Swapping residues in a minibinder against an ATP-binding protein

The target is an ATP-binding protein with this sequence: MSGNNVNSIELRLPSRLGFEKIAMSTASSVAKLMGFAPDRVEDLKTAVAEACINAMEHGNKLDESLIVGVILSMDETSLEVKVLDTGTGPPSGVHAPDMDKKMHGEEASRGMGMFLIQSLVDEAEWVSAPLTGSYARLVIRLRKTED

The starting binder is: PGFVDIFLKNPNGTEFALQLEVDEGTIEKLIKFAEELVEVLMNKPDSDEEIDELMKRIEEKYNQ

This is the structural model for those sequences.
């Protein structure tokens, strides 16, 4: 990114299934250019897809007048993706069924997608706040194990 | 039909903005343009003026 001042990309998407592909492709392109391995790039794409679909479907109820915001923020070693919706936050008490373990995130009762996201990225968190709205935050990091 | 907004921001607060009309038939066209935009902007040493010109050209090309 030397010589280029861009360190943040924001997408505003209508809440309509299919449009998450734009966010997936953008995140994939950024991750590739930052040097992430192909399997990390594919995992990020899947996580972004799941986060966007959750925002469109569960957060915004597929109301096409509501947008899903996708904010990509990058530095030398990490890519952060925030997926924002205008929903009221996750309903309490609903958990994704899981044959081999239970979900711990009761604030995010959006089922199997949240579990999947946690397995695909280095950090995943879901934030729900009345004044700032709800978002999913995903982070992947370039790894260094030696000098 | 809907609209997709793309904003690019630099650390000093300068923003570049692009709005593209899109529907089910043009999503793949927009995906290709977004991939191309990201590749050019992130691999190339650019001035703010070059970024703005590129964004305008992408918008014109897409809307044709």
């Amino acid at each position: 990114m030397s010589g280029n001042n861009v360190n943040s990309i924001e997408l505003r998407l209508p809440s309509r299934l299919g449009f998450e592909k734009i966010a997936m492709s953008t995140a994939s392109s950024v991750a590739k250019l930052m040097g992430f391995a192909p399997d990390r790039v594919e995992d990020l794409k899947t996580a972004v897809a799941e986060a966007c679909i959750n925002a469109m479907e569960h957060g915004n109820k597929l109301d096409e007048s509501l947008i899903v915001g996708v904010i990509l923020s990058m530095d030398e070693t990490s890519l952060e993706v925030k997926v924002l919706d205008t929903g009221t936050g996750p309903p309490s008490g609903v958990h994704a069924p899981d044959m081999d373990k239970k979900m711990h995130g009761e604030e995010a009762s959006r089922g199997m997608g949240m579990f999947l996201i946690q397995s695909l990225v280095d950090e995943a968190e879901w934030v729900s706040a009345p004044l700032t709205g709800s978002y999913a935050r995903l982070v992947i990091r370039l790894r260094k194990t030696e000098d | 039909p809907g609209f997709v907004d793309i904003f690019l921001k630099n650390p000093n607060g300068t923003e570049f903005a692009l709005q593209l009309e899109v529907d089910e038939g043009t999503i793949e066209k927009l995906i290709k343009f977004a991939e191309e935009l990201v590749e050019v902007l992130m691999n190339k040493p650019d001035s703010d003026e070059e970024i703005d010109e590129l964004m305008k050209r992408i918008e014109e090309k897409y809307n044709q």

All structures and binding effects described here are computed predictions, and none has been measured.

Q: The starting binder is our first template, the best design so far. Its loop residue Pro45 grazes the target's Asn4. How would threonine in place of Pro45 change the interaction?

A: It likely wouldn't change predicted binding, so the template stays. Threonine rests more firmly against Asn4, but this loop-to-loop contact seems to be worth little.

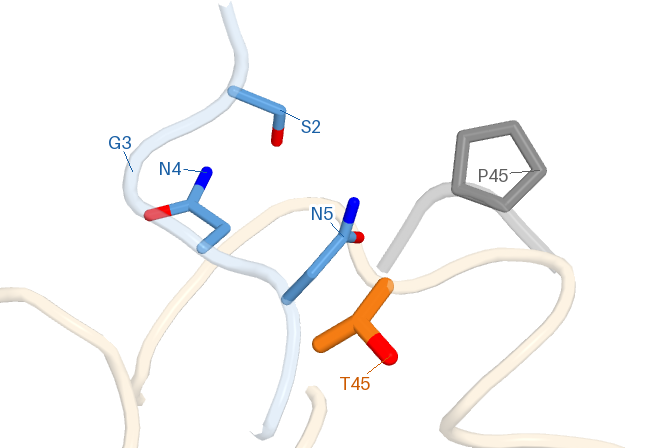
Threonine (orange) in place of Pro45 (gray), near the target's Ser2, Gly3, Asn4 and Asn5 (blue). Each close-up shows one of several predicted models, with close polar atoms joined by dashes; the discussion ignores those that don't recur across predictions.

Q: The binder's first residue, Pro1, brushes the target's Arg16. Will serine in place of Pro1 let it engage more strongly?

A: No, about as strongly in the model, and the swap is dropped. Serine also only brushes Arg16, so probably neither side chain supplies much grip.

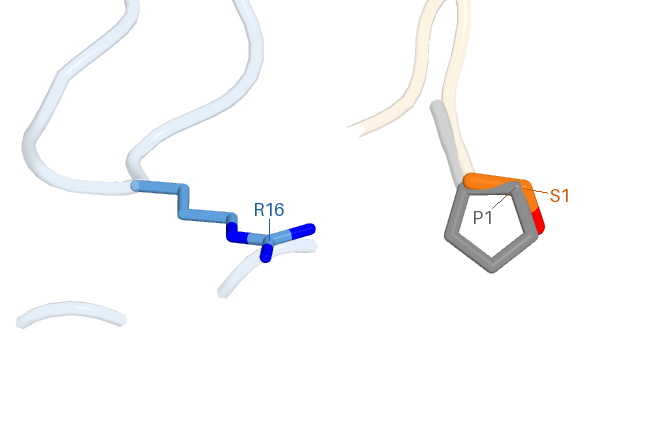
Serine in place of Pro1, near the target's Arg16.

Q: Asp48, in the binder's second helix, has no lasting target contact. Is binding preserved with phenylalanine in place of Asp48?

A: Yes, predicted binding is essentially preserved, and the template stands. The ring finds no steady partner either. Elsewhere, the binder's Ile27 and Leu41 gain packing while its Lys9 loses a backbone hydrogen bond, with no apparent net benefit.

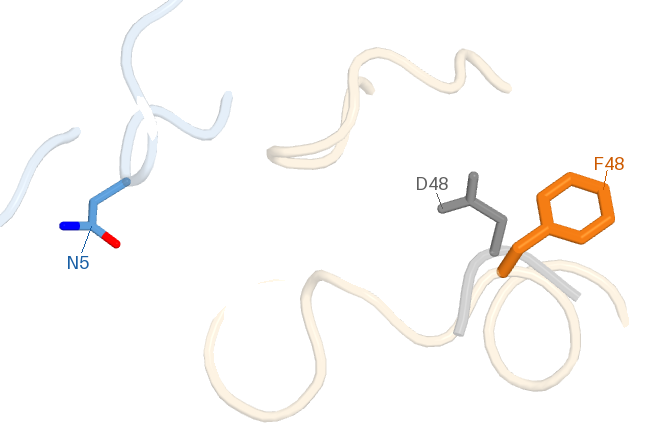
Phenylalanine in place of Asp48, with the target's Asn5.

Q: Val22, on the binder's second strand, lies against the target's Phe19. Should isoleucine in place of Val22 be considered a downgrade?

A: Yes, a predicted downgrade, so valine stays. Isoleucine keeps Phe19 and reaches the target's Pro14, while the binder's Ile27 meets the target's Gly18. The spot may already be full, so that an extra carbon disturbs the fit.

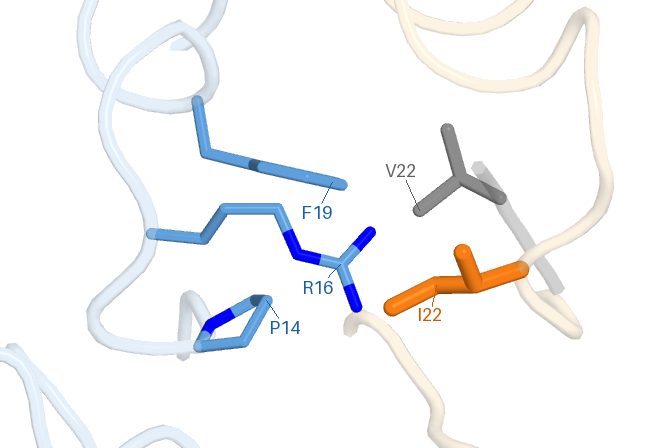
Isoleucine in place of Val22, near the target's Pro14, Arg16 and Phe19.

Q: Phe3, on the binder's first strand, skims the target's Arg12 and Pro14. What does leucine in place of Phe3 do to binding?

A: Nothing notable; modelled binding holds steady and the template is unchanged. Leucine skims the same pair, suggesting that the ring adds little to the interface.

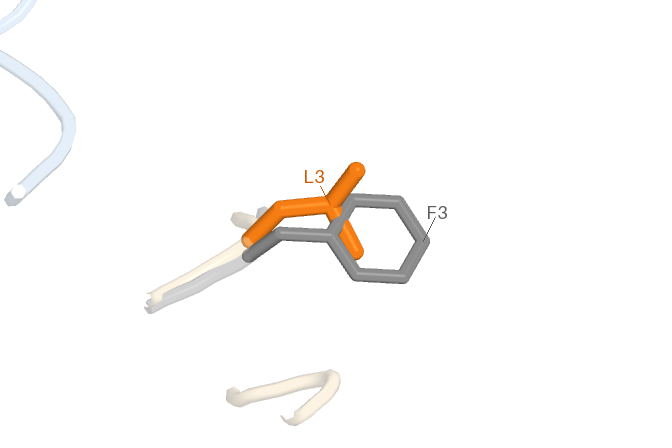
Leucine in place of Phe3, with no target residue close enough to draw.

Q: Ala34, in the binder's first helix, lightly touches the target's Thr26. How would proline in place of Ala34 change the interaction?

A: It would weaken predicted binding, so alanine remains. Proline presses on the target's Ser25 and Thr26, but the binder's Ile31 leaves the target's Ile22, and its Glu35 loses a hydrogen bond to Ser25. Proline is bulkier and lacks the backbone hydrogen a helix needs, so it probably unsettles the helix.

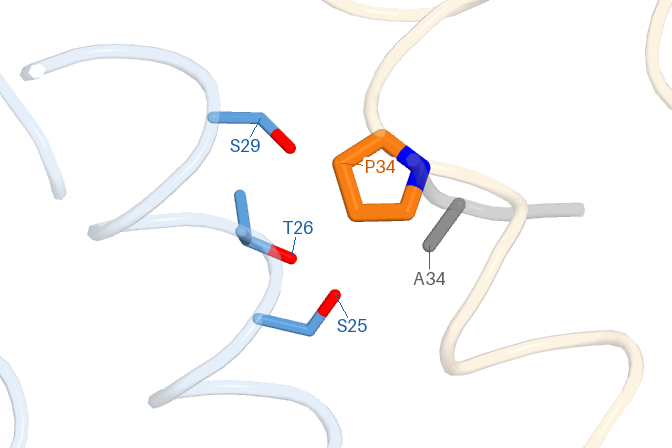
Proline in place of Ala34, near the target's Ser25, Thr26 and Ser29.

Q: In that binder helix, Ile31 contacts the target's Lys21 and Ile22, and Met42 contacts its Leu33 and Met74. Will methionine in place of Ile31, together with tryptophan in place of Met42, give stronger engagement?

A: No, it is predicted to be about as strong, and neither swap is kept. Both retain the old partners, with Met31 adding the target's Ser25 and Trp42 its Met34. These sites seem to tolerate other hydrophobic residues, though opposite effects could be cancelling.

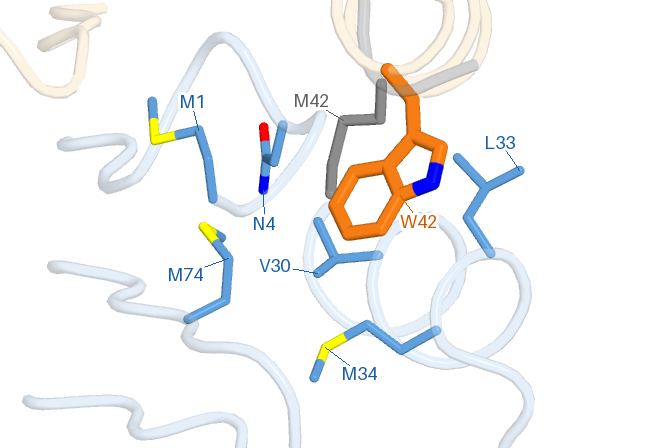
Tryptophan in place of Met42, near the target's Val30, Leu33, Met34 and Met74.

Q: Return to the binder's Phe3, with its faint touch on the target's Arg12 and Pro14. Is binding preserved with methionine in place of Phe3?

A: Yes, essentially preserved in the model, and the template stays. Methionine makes the same faint contacts, another sign of a peripheral position.

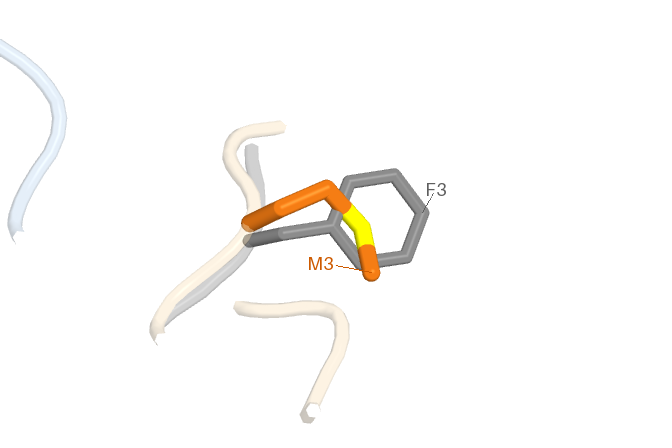
Methionine in place of Phe3, with no target residue within drawing range.

Q: Consider again the binder's Val22, resting on the target's Phe19. Is leucine in place of Val22 a downgrade?

A: Yes, the model makes it a downgrade, and it is discarded. Like isoleucine, leucine touches the target's Pro14 as well as Phe19. Two differently branched residues both fare worse, which points to size as the likely problem.

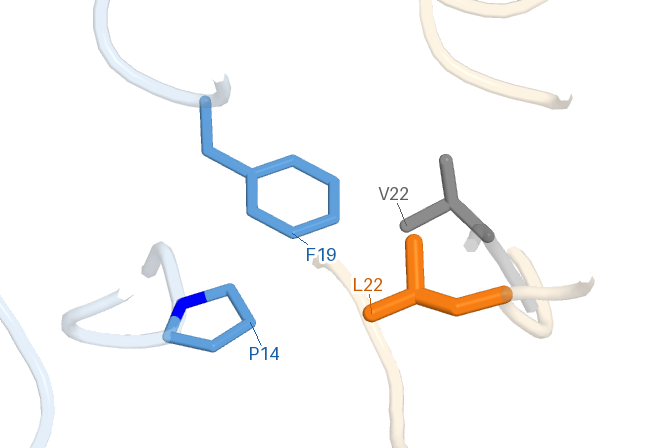
Leucine in place of Val22, near the target's Pro14 and Phe19.

Q: The binder's Glu35 hydrogen-bonds to Ser25 on the target's helix. What does glutamine in place of Glu35 do?

A: Nothing notable to predicted binding, so glutamate stays. Glutamine has the same reach and keeps the bond, suggesting that the negative charge is dispensable.

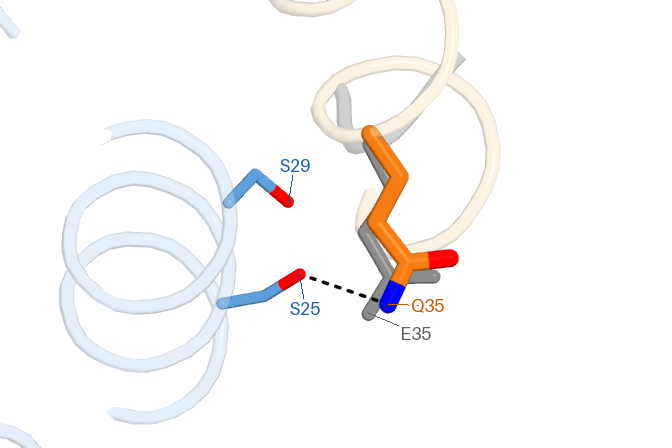
Glutamine in place of Glu35, near the target's Ser25 and Ser29.

Q: Gly2 opens the binder's first strand and makes no steady target contact. How would histidine in place of Gly2 change the interaction?

A: It would strengthen predicted binding, and this design becomes the template. Histidine nestles against the target's Pro14, Arg16, Phe19 and Glu64. A flat, polar ring plausibly suits this mix of oily and charged neighbors, filling space that glycine leaves empty.

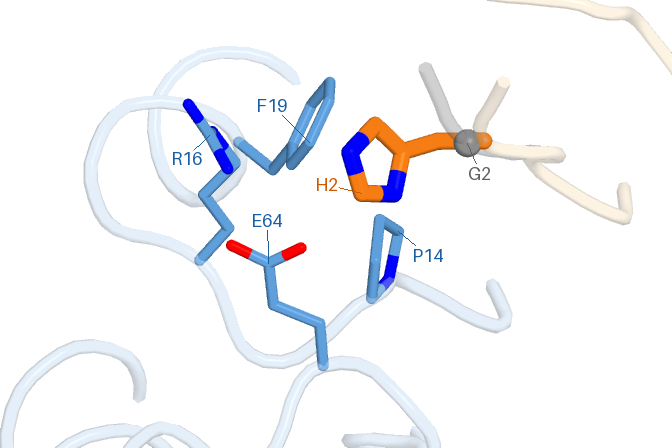
Histidine in place of Gly2, near the target's Pro14, Arg16, Phe19 and Glu64.

Q: Leu41, late in the binder's first helix, leans on the target's Val6. Will methionine in place of Leu41 let the binder engage more strongly?

A: No, about as strongly by prediction, so leucine stays. Methionine shifts to the target's Asn7 and Ile9, and the binder's Met42 gains the target's Val30. The binder's Lys9 loses its backbone bond to Asn7, so gains and losses may balance.

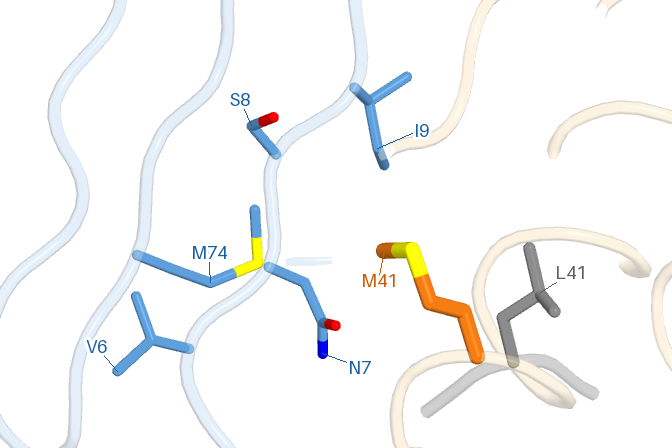
Methionine in place of Leu41, near the target's Val6, Asn7, Ile9 and Met74.

Q: Ile27, early in that binder helix, sits against the target's Phe19. Is binding preserved with phenylalanine in place of Ile27?

A: No, predicted binding is reduced, and the swap is dropped. The ring spreads over the target's Gly18, Phe19, Lys21 and Ile22, and the binder's Val4 also reaches Phe19. However, the binder's Glu24 loses its salt bridge to the target's Arg16, and its Ile31 loses Ile22. The added bulk seems to displace useful neighbors.

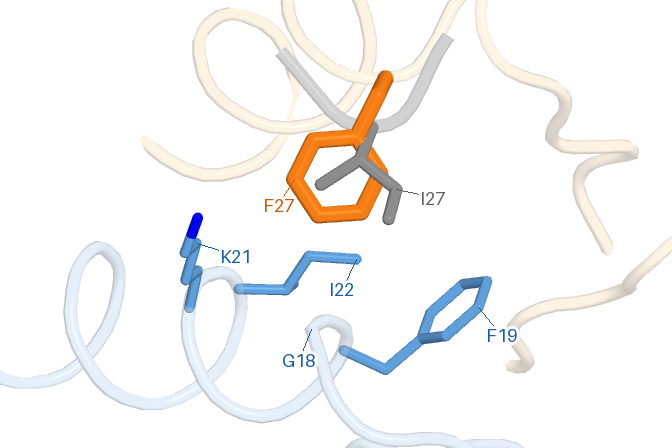
Phenylalanine in place of Ile27, near the target's Gly18, Phe19, Lys21 and Ile22.

Q: The binder's Lys9 forms backbone hydrogen bonds with the target's Asn7 and Ser8, and Pro11, in the following loop, rests on the target's Asn5 and Asn7. Is arginine in place of Lys9, with serine in place of Pro11, a downgrade?

A: No, a predicted upgrade, and both swaps enter the template. Arg9 keeps both bonds and Ser11 adds a backbone bond to Asn5, though the binder's Met42 loses the target's Met74. Serine has the backbone hydrogen that proline lacks and may extend the strand pairing, but this round cannot separate the two swaps.

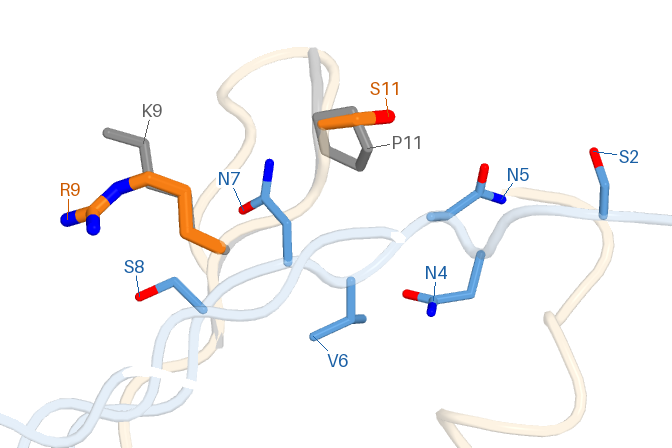
Arginine in place of Lys9 and serine in place of Pro11, near the target's Asn5, Asn7 and Ser8.

Q: The binder's Phe3 grazes the target's Arg12 and Pro14, and its helical Glu39 grazes the target's Leu33. What does methionine in place of Phe3, with leucine in place of Glu39, do to binding?

A: The pair weakens modelled binding, and neither is kept. Met3 remains peripheral, while Leu39 settles against Leu33. Methionine alone was neutral on an earlier template, which casts suspicion on leucine, but the contacts don't explain the loss.

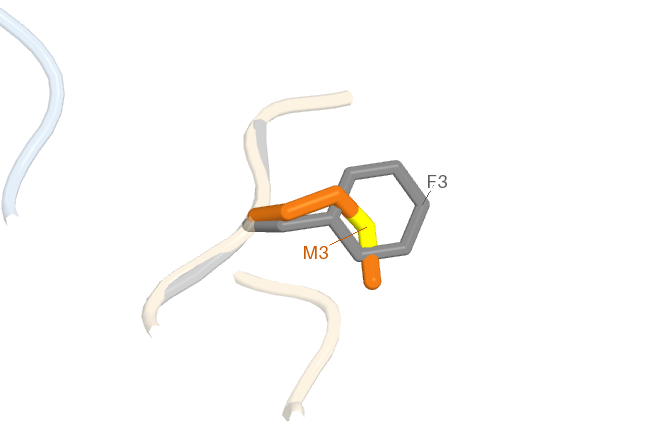
Methionine in place of Phe3, with no target residue near enough to show.

Q: Leu8, on the binder's first strand, packs against the target's Ile9. How would histidine in place of Leu8 change the interaction?

A: It would greatly weaken predicted binding, so leucine stays. Histidine only brushes the target's Val6, Ser8 and Ile9. The binder's Leu41 picks up Ile9 and its Met42 regains the target's Met74, without making up the loss. A polar ring is probably a poor substitute in this hydrophobic seam.

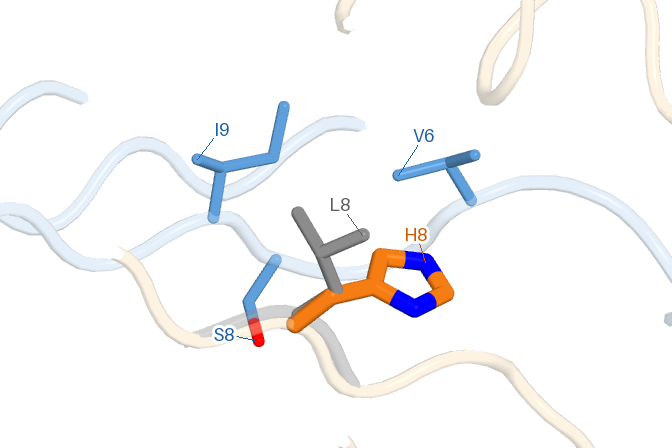
Histidine in place of Leu8, near the target's Val6, Ser8 and Ile9.

Q: The binder's Ala34 just reaches the target's Thr26, and its Glu35 bonds to the target's Ser25. Will glutamate in place of Ala34, with aspartate in place of Glu35, give stronger engagement?

A: No, weaker in the model, and the template stands. Glu34 hydrogen-bonds to Ser25 and Thr26, Asp35 bonds to the target's Ser29 instead, and the binder's Met42 recovers the target's Met74. As with proline at 34, though, the binder's Ile31 loses the target's Ile22. Crowding or burying a charge between the helices may be costly, but neither swap is tested alone.

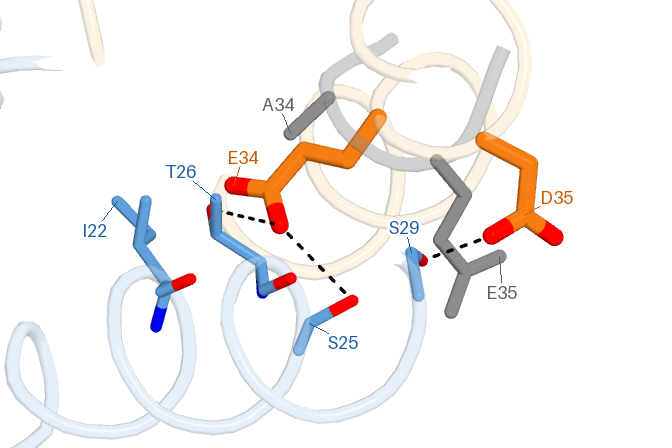
Glutamate in place of Ala34 and aspartate in place of Glu35, near the target's Ile22, Ser25, Thr26 and Ser29.

Q: The binder's Phe7 pairs its backbone with the target's Glu10 and lays its ring on Glu10 and the target's Arg12. Is binding preserved with tryptophan in place of Phe7?

A: No, computed binding is reduced, so phenylalanine remains. Tryptophan keeps the backbone bond and the Arg12 contact but stops packing on Glu10. The smaller ring apparently fits better across these two long side chains.

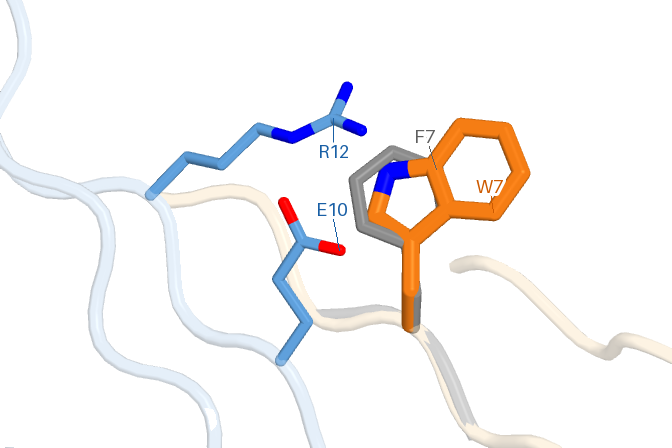
Tryptophan in place of Phe7, near the target's Glu10 and Arg12.

Q: The binder's Leu41 contacts the target's Val6. Should phenylalanine in place of Leu41 be considered a downgrade?

A: No, it is a large predicted upgrade and becomes the template. Phe41 packs on the target's Asn7 and Ile9, while the binder's Val38 gains Ile9 and its Met42 gains the target's Val30. The backbone bonds rearrange: the binder's Arg9 lets go of Asn7, and its Ser11 switches from the target's Asn5 to Asn7. The binder's His2 also loses the target's Arg16. Methionine reached Asn7 and Ile9 without benefit, so the broad, rigid ring probably fills this space better.

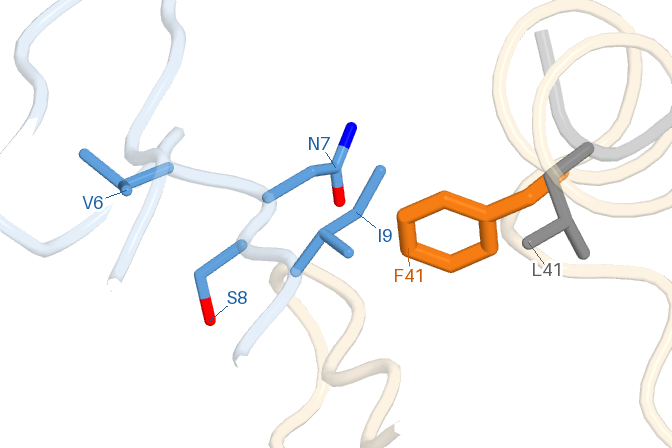
Phenylalanine in place of Leu41, near the target's Val6, Asn7, Ser8 and Ile9.

That template is the best design overall. It carries His2, Arg9, Ser11 and Phe41, and is predicted to bind far better than the start, with a confidently modelled interface: PHFVDIFLRNSNGTEFALQLEVDEGTIEKLIKFAEELVEVFMNKPDSDEEIDELMKRIEEKYNQ

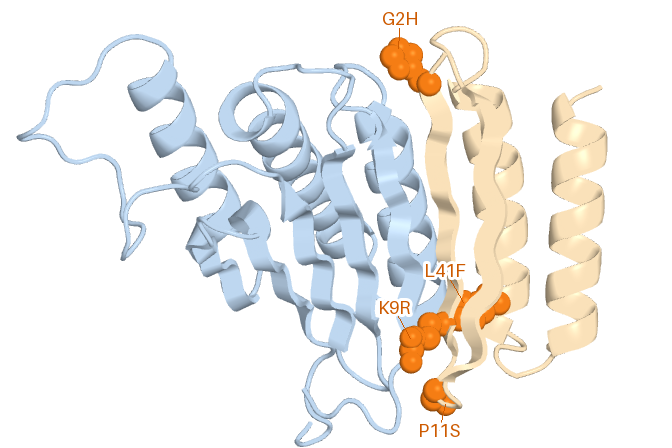
The final complex, with the target pale blue, the binder pale orange and the changed side chains as orange spheres.

The predictions favor a binder that pairs one strand with the target's strand and lays a helix against the target's helix. The binder's Asp5, Phe7 and Arg9 bond through their backbones to the target's Arg12, Glu10 and Ser8, while its Val4, Ile6 and Leu8 cover the target's Leu13, Leu11 and Ile9. Binder position 8 appears especially dependent on a hydrophobic side chain, and position 7 prefers phenylalanine to tryptophan.

At one end, the predictions favor histidine at binder position 2, which in the final model also hydrogen-bonds to the target's Glu64. They keep the binder's compact Val22 and Ile27 on the target's Phe19, and its Glu24 paired with the target's Arg16. At the other end, they favor phenylalanine at 41 against the target's Asn7 and Ile9, with Arg9 and Ser11 as a pair. Along the binder's helix, they retain hydrophobic residues at 30, 31, 38 and 42, a small alanine at 34, and glutamate or glutamine at 35 to reach the target's Ser25.

The models argue against extra bulk at binder positions 22 and 27, a polar ring at 8, proline at 34, and the Glu34 and Asp35 pair. Added contacts alone are a poor guide, since several swaps touch more of the target yet lower predicted binding.